Changing a helical minibinder against the carbamoyl phosphate synthase small chain

The target was the small chain of a bacterial carbamoyl phosphate synthase, the subunit that generally supplies ammonia from glutamine.

Target sequence: MKAILMLEDGKSFAGEGLGVEGEKIGELILNTAVVGYQEMMTDPANGGKILILTYPLIGNYGVAPKFNESKNVWLAGLAIKEKTRIFSNWQAKSSFDDFIKEQNLVTISEVDTRTLAVHLRQKGEILGIISTKNFEVKELLAKINDFKKKPAESLLPKISVSKPLHRGKEKAKYKIAVLDLGITNSIIRQLETLGCAITLLPYNTPSQEILRTKPKGLIISNGPEEDAGLKEVVNNIKPLINKLPILGISTGHQILAQALGAKITKLKLGHRGVNYPIHNPATYKGEITVQNHAYVVDTDSLNKIKEIKITGYNLNDRTVEEIESKKLKIIGTQYYPASPGFNEASDVFKRYIKMLGRSK

The starting binder had 75 residues and met the target with two helices.

Starting sequence: MKTIEELEKEFDELDEEFEALEDKIHALGMKAWATGEYEKYREPIQELNKKKDVVDAKTDAVVEELEEAKEREKQ

Computed backbone of the complex, before any changes:
Amino acid sequence: MKAILMLEDGKSFAGEGLGVEGEKIGELILNTAVVGYQEMMTDPANGGKILILTYPLIGNYGVAPKFNESKNVWLAGLAIKEKTRIFSNWQAKSSFDDFIKEQNLVTISEVDTRTLAVHLRQKGEILGIISTKNFEVKELLAKINDFKKKPAESLLPKISVSKPLHRGKEKAKYKIAVLDLGITNSIIRQLETLGCAITLLPYNTPSQEILRTKPKGLIISNGPEEDAGLKEVVNNIKPLINKLPILGISTGHQILAQALGAKITKLKLGHRGVNYPIHNPATYKGEITVQNHAYVVDTDSLNKIKEIKITGYNLNDRTVEEIESKKLKIIGTQYYPASPGFNEASDVFKRYIKMLGRSK
Amino acid sequence: MKTIEELEKEFDELDEEFEALEDKIHALGMKAWATGEYEKYREPIQELNKKKDVVDAKTDAVVEELEEAKEREKQ
Repeated sequence: MKAILMLEDGKSFAGEGLGVEGEKIGELILNTAVVGYQEMMTDPANGGKILILTYPLIGNYGVAPKFNESKNVWLAGLAIKEKTRIFSNWQAKSSFDDFIKEQNLVTISEVDTRTLAVHLRQKGEILGIISTKNFEVKELLAKINDFKKKPAESLLPKISVSKPLHRGKEKAKYKIAVLDLGITNSIIRQLETLGCAITLLPYNTPSQEILRTKPKGLIISNGPEEDAGLKEVVNNIKPLINKLPILGISTGHQILAQALGAKITKLKLGHRGVNYPIHNPATYKGEITVQNHAYVVDTDSLNKIKEIKITGYNLNDRTVEEIESKKLKIIGTQYYPASPGFNEASDVFKRYIKMLGRSK
Repeated sequence: MKTIEELEKEFDELDEEFEALEDKIHALGMKAWATGEYEKYREPIQELNKKKDVVDAKTDAVVEELEEAKEREKQ
């Protein structure tokens, strides 16, 4: 099946469609990781995006339900170099092709992803269209331009839980409210490993309704950036500052910082992958982190907030990666706190649980 | 046996000490980050972190004792 990827600046890439016919528009995002493609594809934070996987062979580890970070693929489309026809992962339950068809994901393969990556490093994360139906440059560019004219629809109503969802033991020591912006299963599993009871709340739950769940703490999850619903989330979080301990993860970190009066800025090219080194000035240790974001909290705006300490920086570009306030009882991480191993939780969650135990 | 009020005072004192140590560590860390003089500040930061760990352990003990005292009052 013939397919084309057209960028809003007129550059195009010919390729092969993988079993799902269609036409999809979205902002292009790059990921160079050699593993974790299923996790990246099912991260709700990538909602509405066209994901580019630049590793030469995709699908070599197959697909299994345990690697899903959510129920769905929220992507607009997928672009890859080449897929493997035979997968070698003993945990795999299905082929990559079956997964793409099951998710109705418009996918282009045989793309020169190296050239595409170089182009995006120069242009930033720009709009594109994948089509298996139309190969006319002028028509595809017109569709991209029409897409740009429309107000973006919020994805949060579709991604977030529609009503409260409870998990964990009735008698758990800590009951945590989670504002669901598109939480990943990895975050949920780590909290459950630590013995927490969790109430997943719709993204737009007002502050008073959050407090009515009588939580020991609040977590603001990862999720799509630039979503029209996020302004309401910031407004709903603002009254909760200093009322209970709050952990903000990735987009949730940005929401928390904005509620404190900081600004966010967009990176030319997002931090997306599994090998992002950060620096903690207090320990001098570098830590390799998992990241998936295009926005960062502005350092200068954050430095004006006396109660906040910046406790982590991206080693390469010096952008903010972690903030903390003992006084306000907050932790924010731009990176995803990753489990260090089987049945373990990231130090970030352990520090948060300790903060809950010390909270009045 | 200490009262809840006594334990809360102990907690507040340890919390203030912990925060003071964190402020010193952060200030030194930011100087190292700004100047690139990491070796100059490495040992001072390590010594402060050791002191912070001691305060942290004492705080954990007080929190446990406070939780026990509060449970006794509920009965």

The site on the target included a loop bearing Pro281 and Ala282, strands carrying Tyr284, Lys309, Thr311, Tyr313 and Glu324, and a basic region around Lys326, Lys354 and Arg358. Binding was never measured: all structures and effects described here came from a structure prediction model. Each round was compared with the working design, the best up to that point.

Round 1 made the change E22V, which was expected to hurt. The binder's Glu22, on the first helix, had sat near the like charge of the target's Glu324. Valine removed that charge, but the binder could no longer be placed reliably, suggesting that relieving the repulsion was not enough.

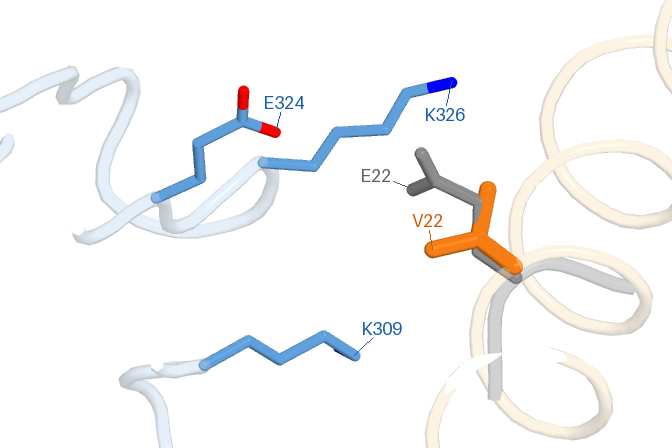
E22V is shown near the target's Lys309, Glu324 and Lys326, with the old side chain gray, the new one orange and target residues blue. Here and below, any dashes link polar atoms that lie close in one sampled model; the text counts only contacts that most of the models share.

In round 2, F11Y/E22I/M30I/A32S was predicted to destabilize the complex. Originally, the binder's Phe11 had rested against the target's Arg358 and Lys360, Met30 against Tyr313, and Ala32 against Tyr284. The variant's position was too uncertain to read new contacts, and no single change could be blamed.

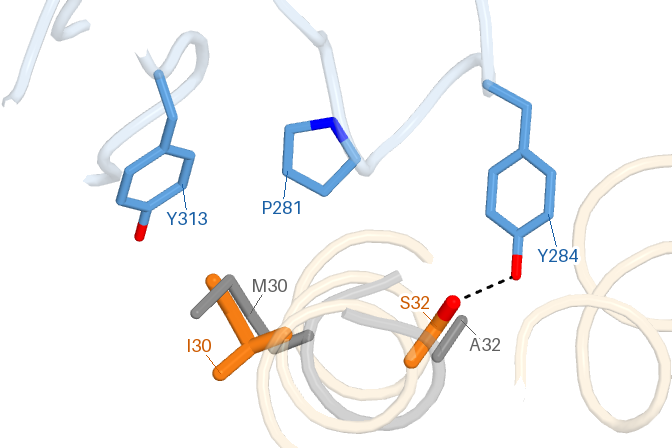
M30I and A32S are shown with the target's Pro281, Tyr284 and Tyr313.

Round 3 tried Y41R, with no appreciable predicted effect. On the second helix, tyrosine and arginine alike only grazed the target's Tyr284, so the position appeared peripheral. The starting sequence remained the working design.

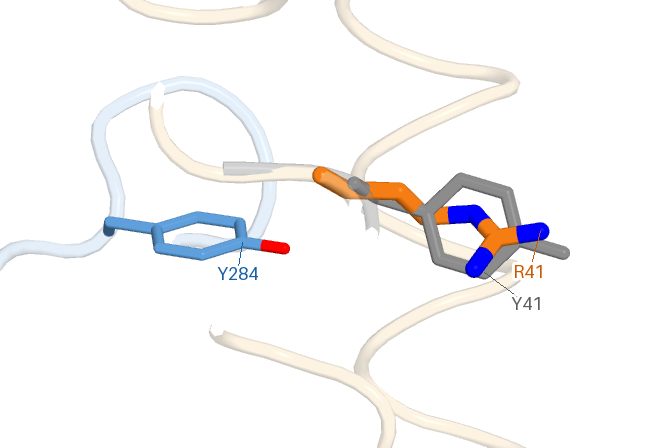
Y41R is shown beside the target's Tyr284.

E22W, in round 4, was predicted to stabilize the complex greatly. Where glutamate had faced a like charge, tryptophan lay against the target's Lys309, Glu324 and Lys326. A broad indole ring can cover the hydrocarbon stems of such side chains while leaving their charged tips in water. That reach probably explained why it helped where the short valine had not. E22W entered the working design.

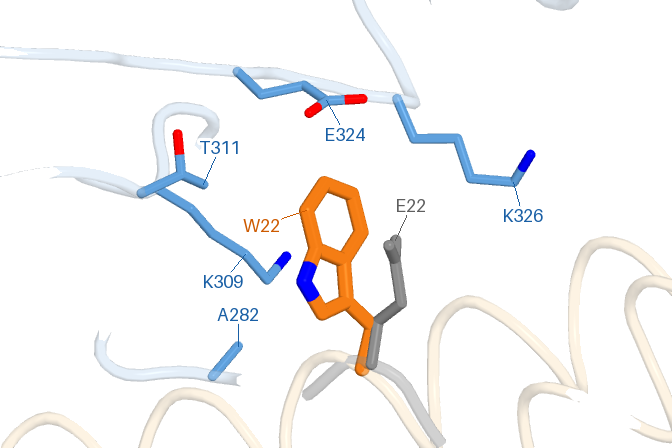
E22W is shown among the target's Ala282, Lys309, Thr311, Glu324 and Lys326.

Round 5 combined D15E/D23E/Y38M/D56N and was expected to hurt badly. The binder's new glutamates kept the salt bridges to the target's Lys326 and Lys309, and Met38 preserved the contacts with Tyr284. Asn56 still hydrogen-bonded to the target's Arg358 but lacked the aspartate's salt bridges to that residue and Lys354. The binder's Trp22 also shifted from Glu324 and Lys326 toward Thr311. The lost charge was a plausible cause, though it was not tested alone.

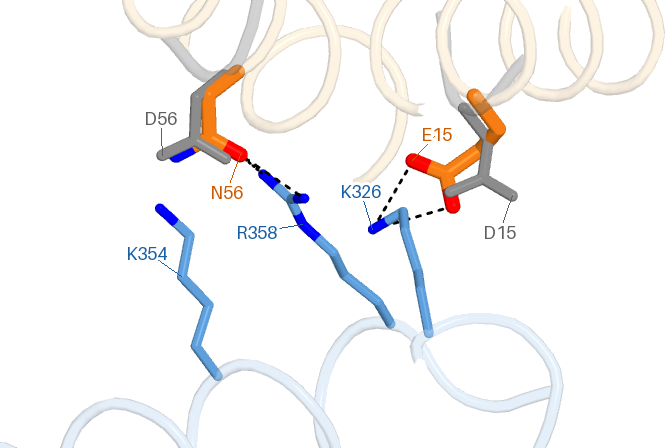
D56N and D15E are shown with the target's Lys326, Lys354 and Arg358.

For I45T in round 6, the prediction was a much less stable complex. Isoleucine on the second helix had pressed against the target's Tyr284, whereas threonine offered it a hydrogen bond. The backbones of the binder's Tyr38 and Trp33 also lost their hydrogen bonds to Tyr284 and Arg318, respectively. Nonpolar cover for the ring seemed to matter more here than a polar partner.

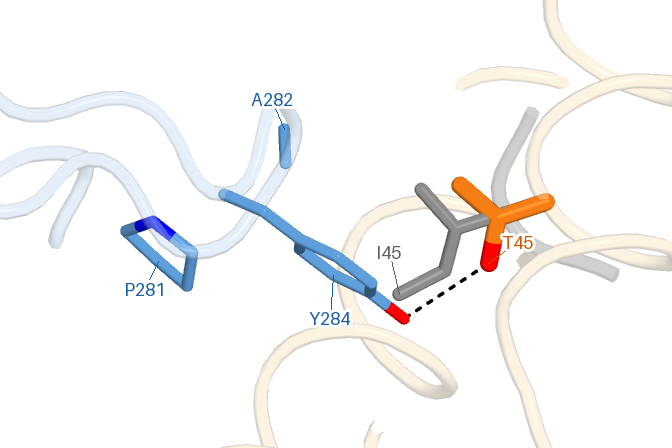
I45T is shown near the target's Pro281, Ala282 and Tyr284.

Round 7 introduced A34Y, which was expected neither to help nor to hurt. Alanine had brushed the target's Arg318, and the far larger tyrosine merely skimmed Arg318 and Asn303. It was not kept.

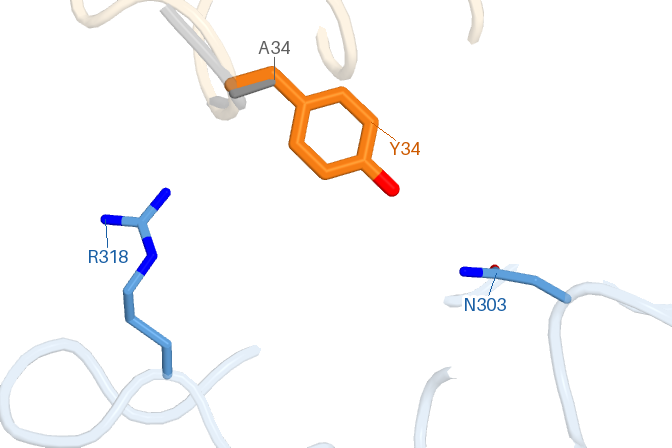
A34Y is shown with the target's Asn303 and Arg318.

D23A/M30S/D56P/D60S followed in round 8 and was predicted to destabilize the complex severely. The changes removed the acids that had paired with the target's Lys309, Lys354 and Arg358, shortened a methionine lying against Pro281 and Tyr313, and put proline into the second helix. No dependable binding arrangement emerged. Lost charge, lost packing and helix distortion could all have contributed.

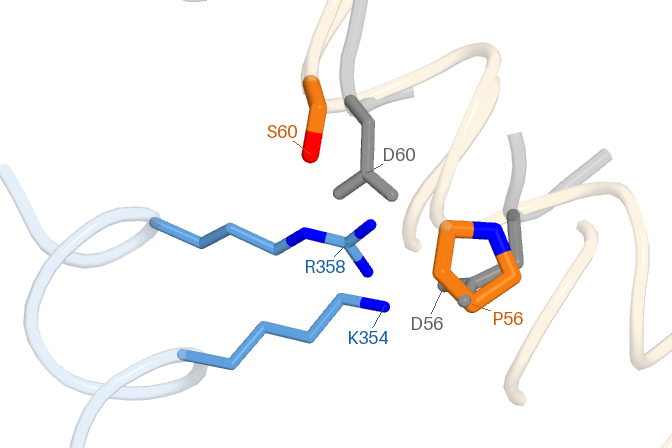
D56P and D60S are shown by the target's Lys354 and Arg358, with the variant laid onto the earlier design's pose.

Round 9 tested I25L, and it was expected to hurt. The binder's isoleucine had sat snugly against the target's Ala282, which leucine scarcely reached. Since the two are isomers, the difference probably came from where the side chain branched.

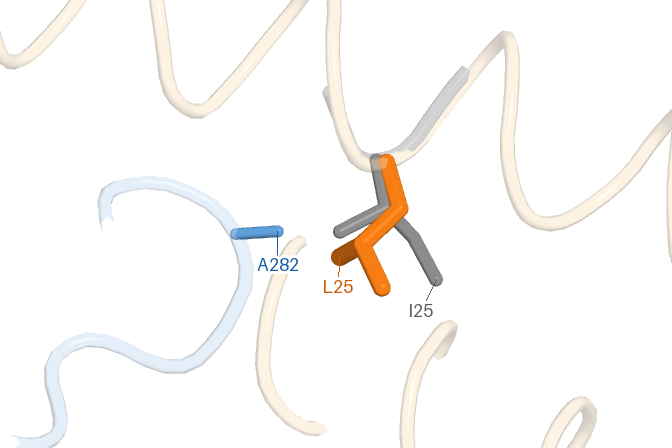
I25L is shown beside the target's Ala282.

In round 10, G29A/M30K/W33H/R42K was predicted to stabilize the complex. The binder's Ala29 settled against the target's Pro281 and Ala282, where glycine had made only slight contact with Pro281. Lys30 gave up methionine's packing and just brushed Asn303. His33 lost tryptophan's contacts with the target's His279 and Leu315, but stayed against Tyr313 and Arg318 and added a side-chain hydrogen bond to Arg318. Lys42 remained against Tyr284, now with a hydrogen bond from its backbone.

Elsewhere, the binder's Asp15 and Glu19 lost salt bridges, and its His26 traded a hydrogen bond to the backbone of Ile310 for contact with Ala282. Alanine's small methyl group and preference for helices may have helped, but the gain could only be credited to the whole set. All four changes joined the working design.

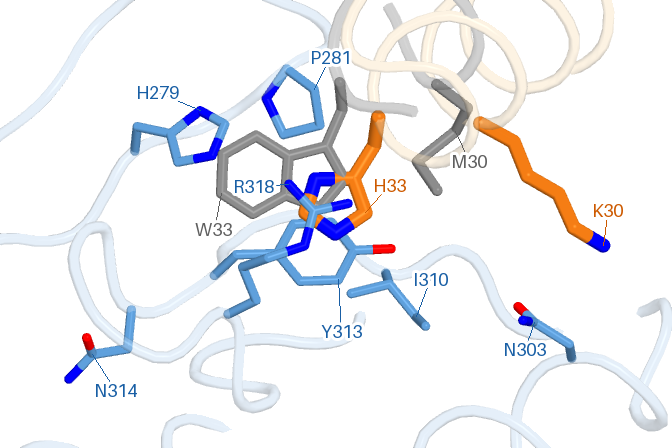
W33H and M30K are shown with the target's His279, Pro281, Asn303, Ile310, Tyr313, Asn314 and Arg318.

Round 11 reverted one of them with K42R, leaving predicted stability about the same. Arginine made the same contacts with the target's Tyr284, and the binder's Asp15 regained its salt bridge to Lys326. Lysine stayed, although it seemed unlikely to have driven the previous gain.

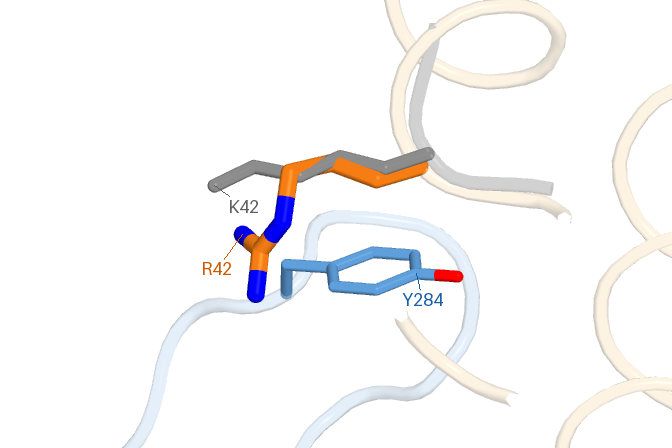
K42R is shown against the target's Tyr284.

K52Y, in round 12, was expected to make little difference. The binder's lysine had no consistent partner, while tyrosine hydrogen-bonded to the target's Lys326. Meanwhile, the binder's Tyr38 lost contact with His279. An exposed hydrogen bond competes with water, which may have limited its value. The change was dropped.

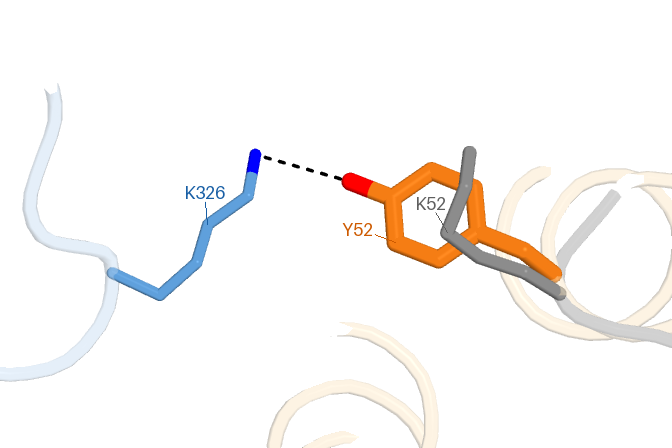
K52Y is shown with the target's Lys326.

Round 13 made K42M, which was predicted to be neutral. Methionine retained the packing and backbone hydrogen bond with the target's Tyr284, and the binder's His33 gained contact with Pro281. Position 42 apparently accepted a long side chain with or without charge, and the working design stood.

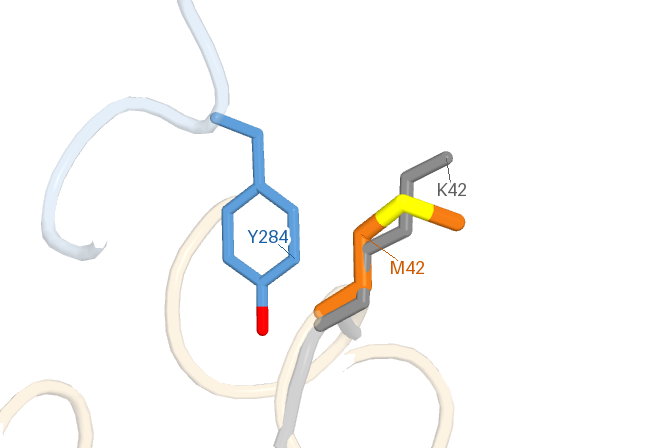
K42M is shown against the target's Tyr284.

With D60P in round 14, the complex was predicted to be strongly destabilized. The binder's aspartate had formed salt bridges with the target's Lys354 and Arg358, whereas proline hardly met Arg358. The distant His33 also lost its side-chain hydrogen bond to Arg318. Proline both removes the charge and tends to disrupt a helix, and these effects could not be separated.

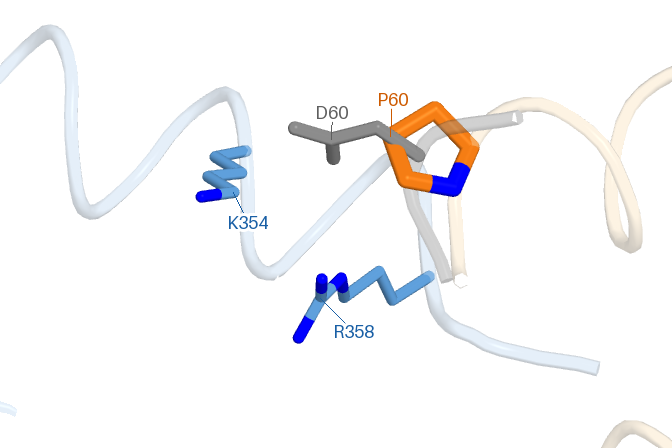
D60P is shown with the target's Lys354 and Arg358.

Round 15 brought H26L, expected to hurt considerably. The binder's histidine had touched the target's Ala282, Lys309 and Thr311, but leucine reached only Lys309. The binder's Trp22 left Lys326, gaining contact with Ala282 and a hydrogen bond to Glu324, and His33 lost its packing against Arg318. The flat, polar ring probably fitted this spot better and helped position the neighboring tryptophan.

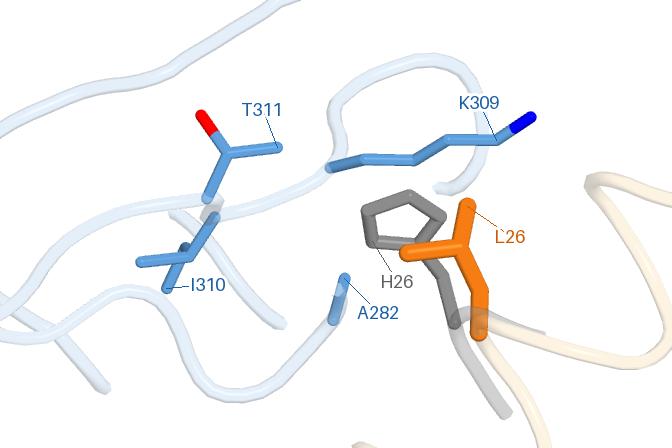
H26L is shown among the target's Ala282, Lys309, Ile310 and Thr311.

In round 16, A29W left predicted stability essentially unchanged. Compared with alanine's small footprint on the target's Pro281 and Ala282, tryptophan hydrogen-bonded to His279 and spread across Asn280, Pro281, Tyr284 and Ile310 through Tyr313. However, the binder's Phe18 and Trp22 came away from Lys326, and Trp22 also from Thr311. Those losses may have offset the new contacts, and alanine was retained.

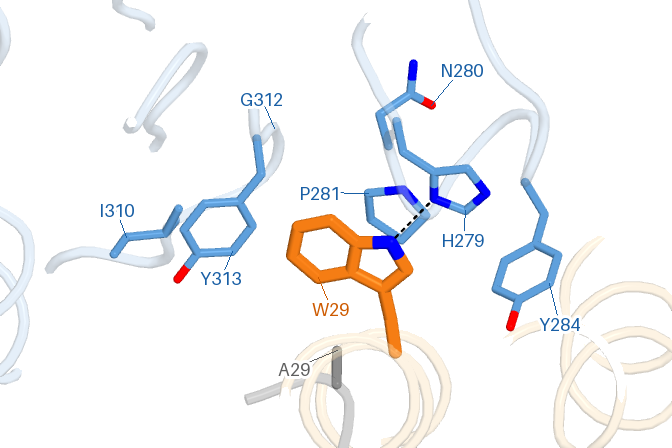
A29W is shown with the target's His279, Asn280, Pro281, Tyr284, Ile310, Gly312 and Tyr313.

The best design was the one from round 10, carrying E22W/G29A/M30K/W33H/R42K. It was predicted to form a far more stable complex than the start, with a confidently modelled interface.

Final sequence: MKTIEELEKEFDELDEEFEALWDKIHALAKKAHATGEYEKYKEPIQELNKKKDVVDAKTDAVVEELEEAKEREKQ

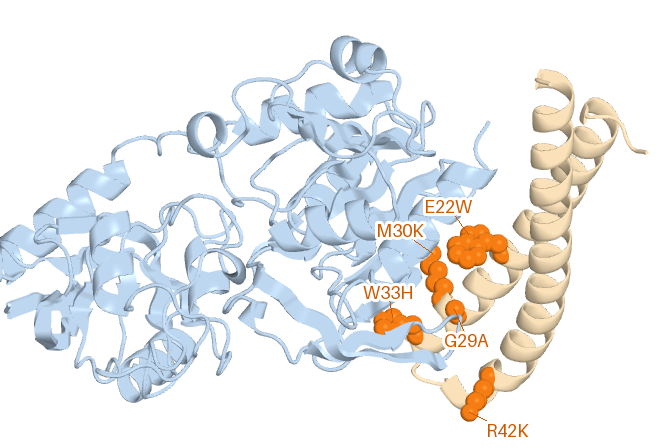
The whole final complex is shown with the target pale blue, the binder pale orange and side chains that differ from the start as orange spheres.

For this target, the predictions favored tryptophan at binder position 22, spanning the target's Lys309, Thr311, Glu324 and Lys326, with histidine beside it at 26. They favored isoleucine at 25 against Ala282 and at 45 against Tyr284. Aspartates at 56 and 60 suited Lys354 and Arg358, although the evidence came from combined changes or proline substitutions. Alanine at 29 and histidine at 33 were supported as part of a set, while positions 34, 41, 42 and 52 tolerated the replacements tried. The predictions argued against valine at 22, leucine at 25 or 26, threonine at 45 and proline in the acidic stretch of the second helix, and they showed no benefit from added bulk at 29.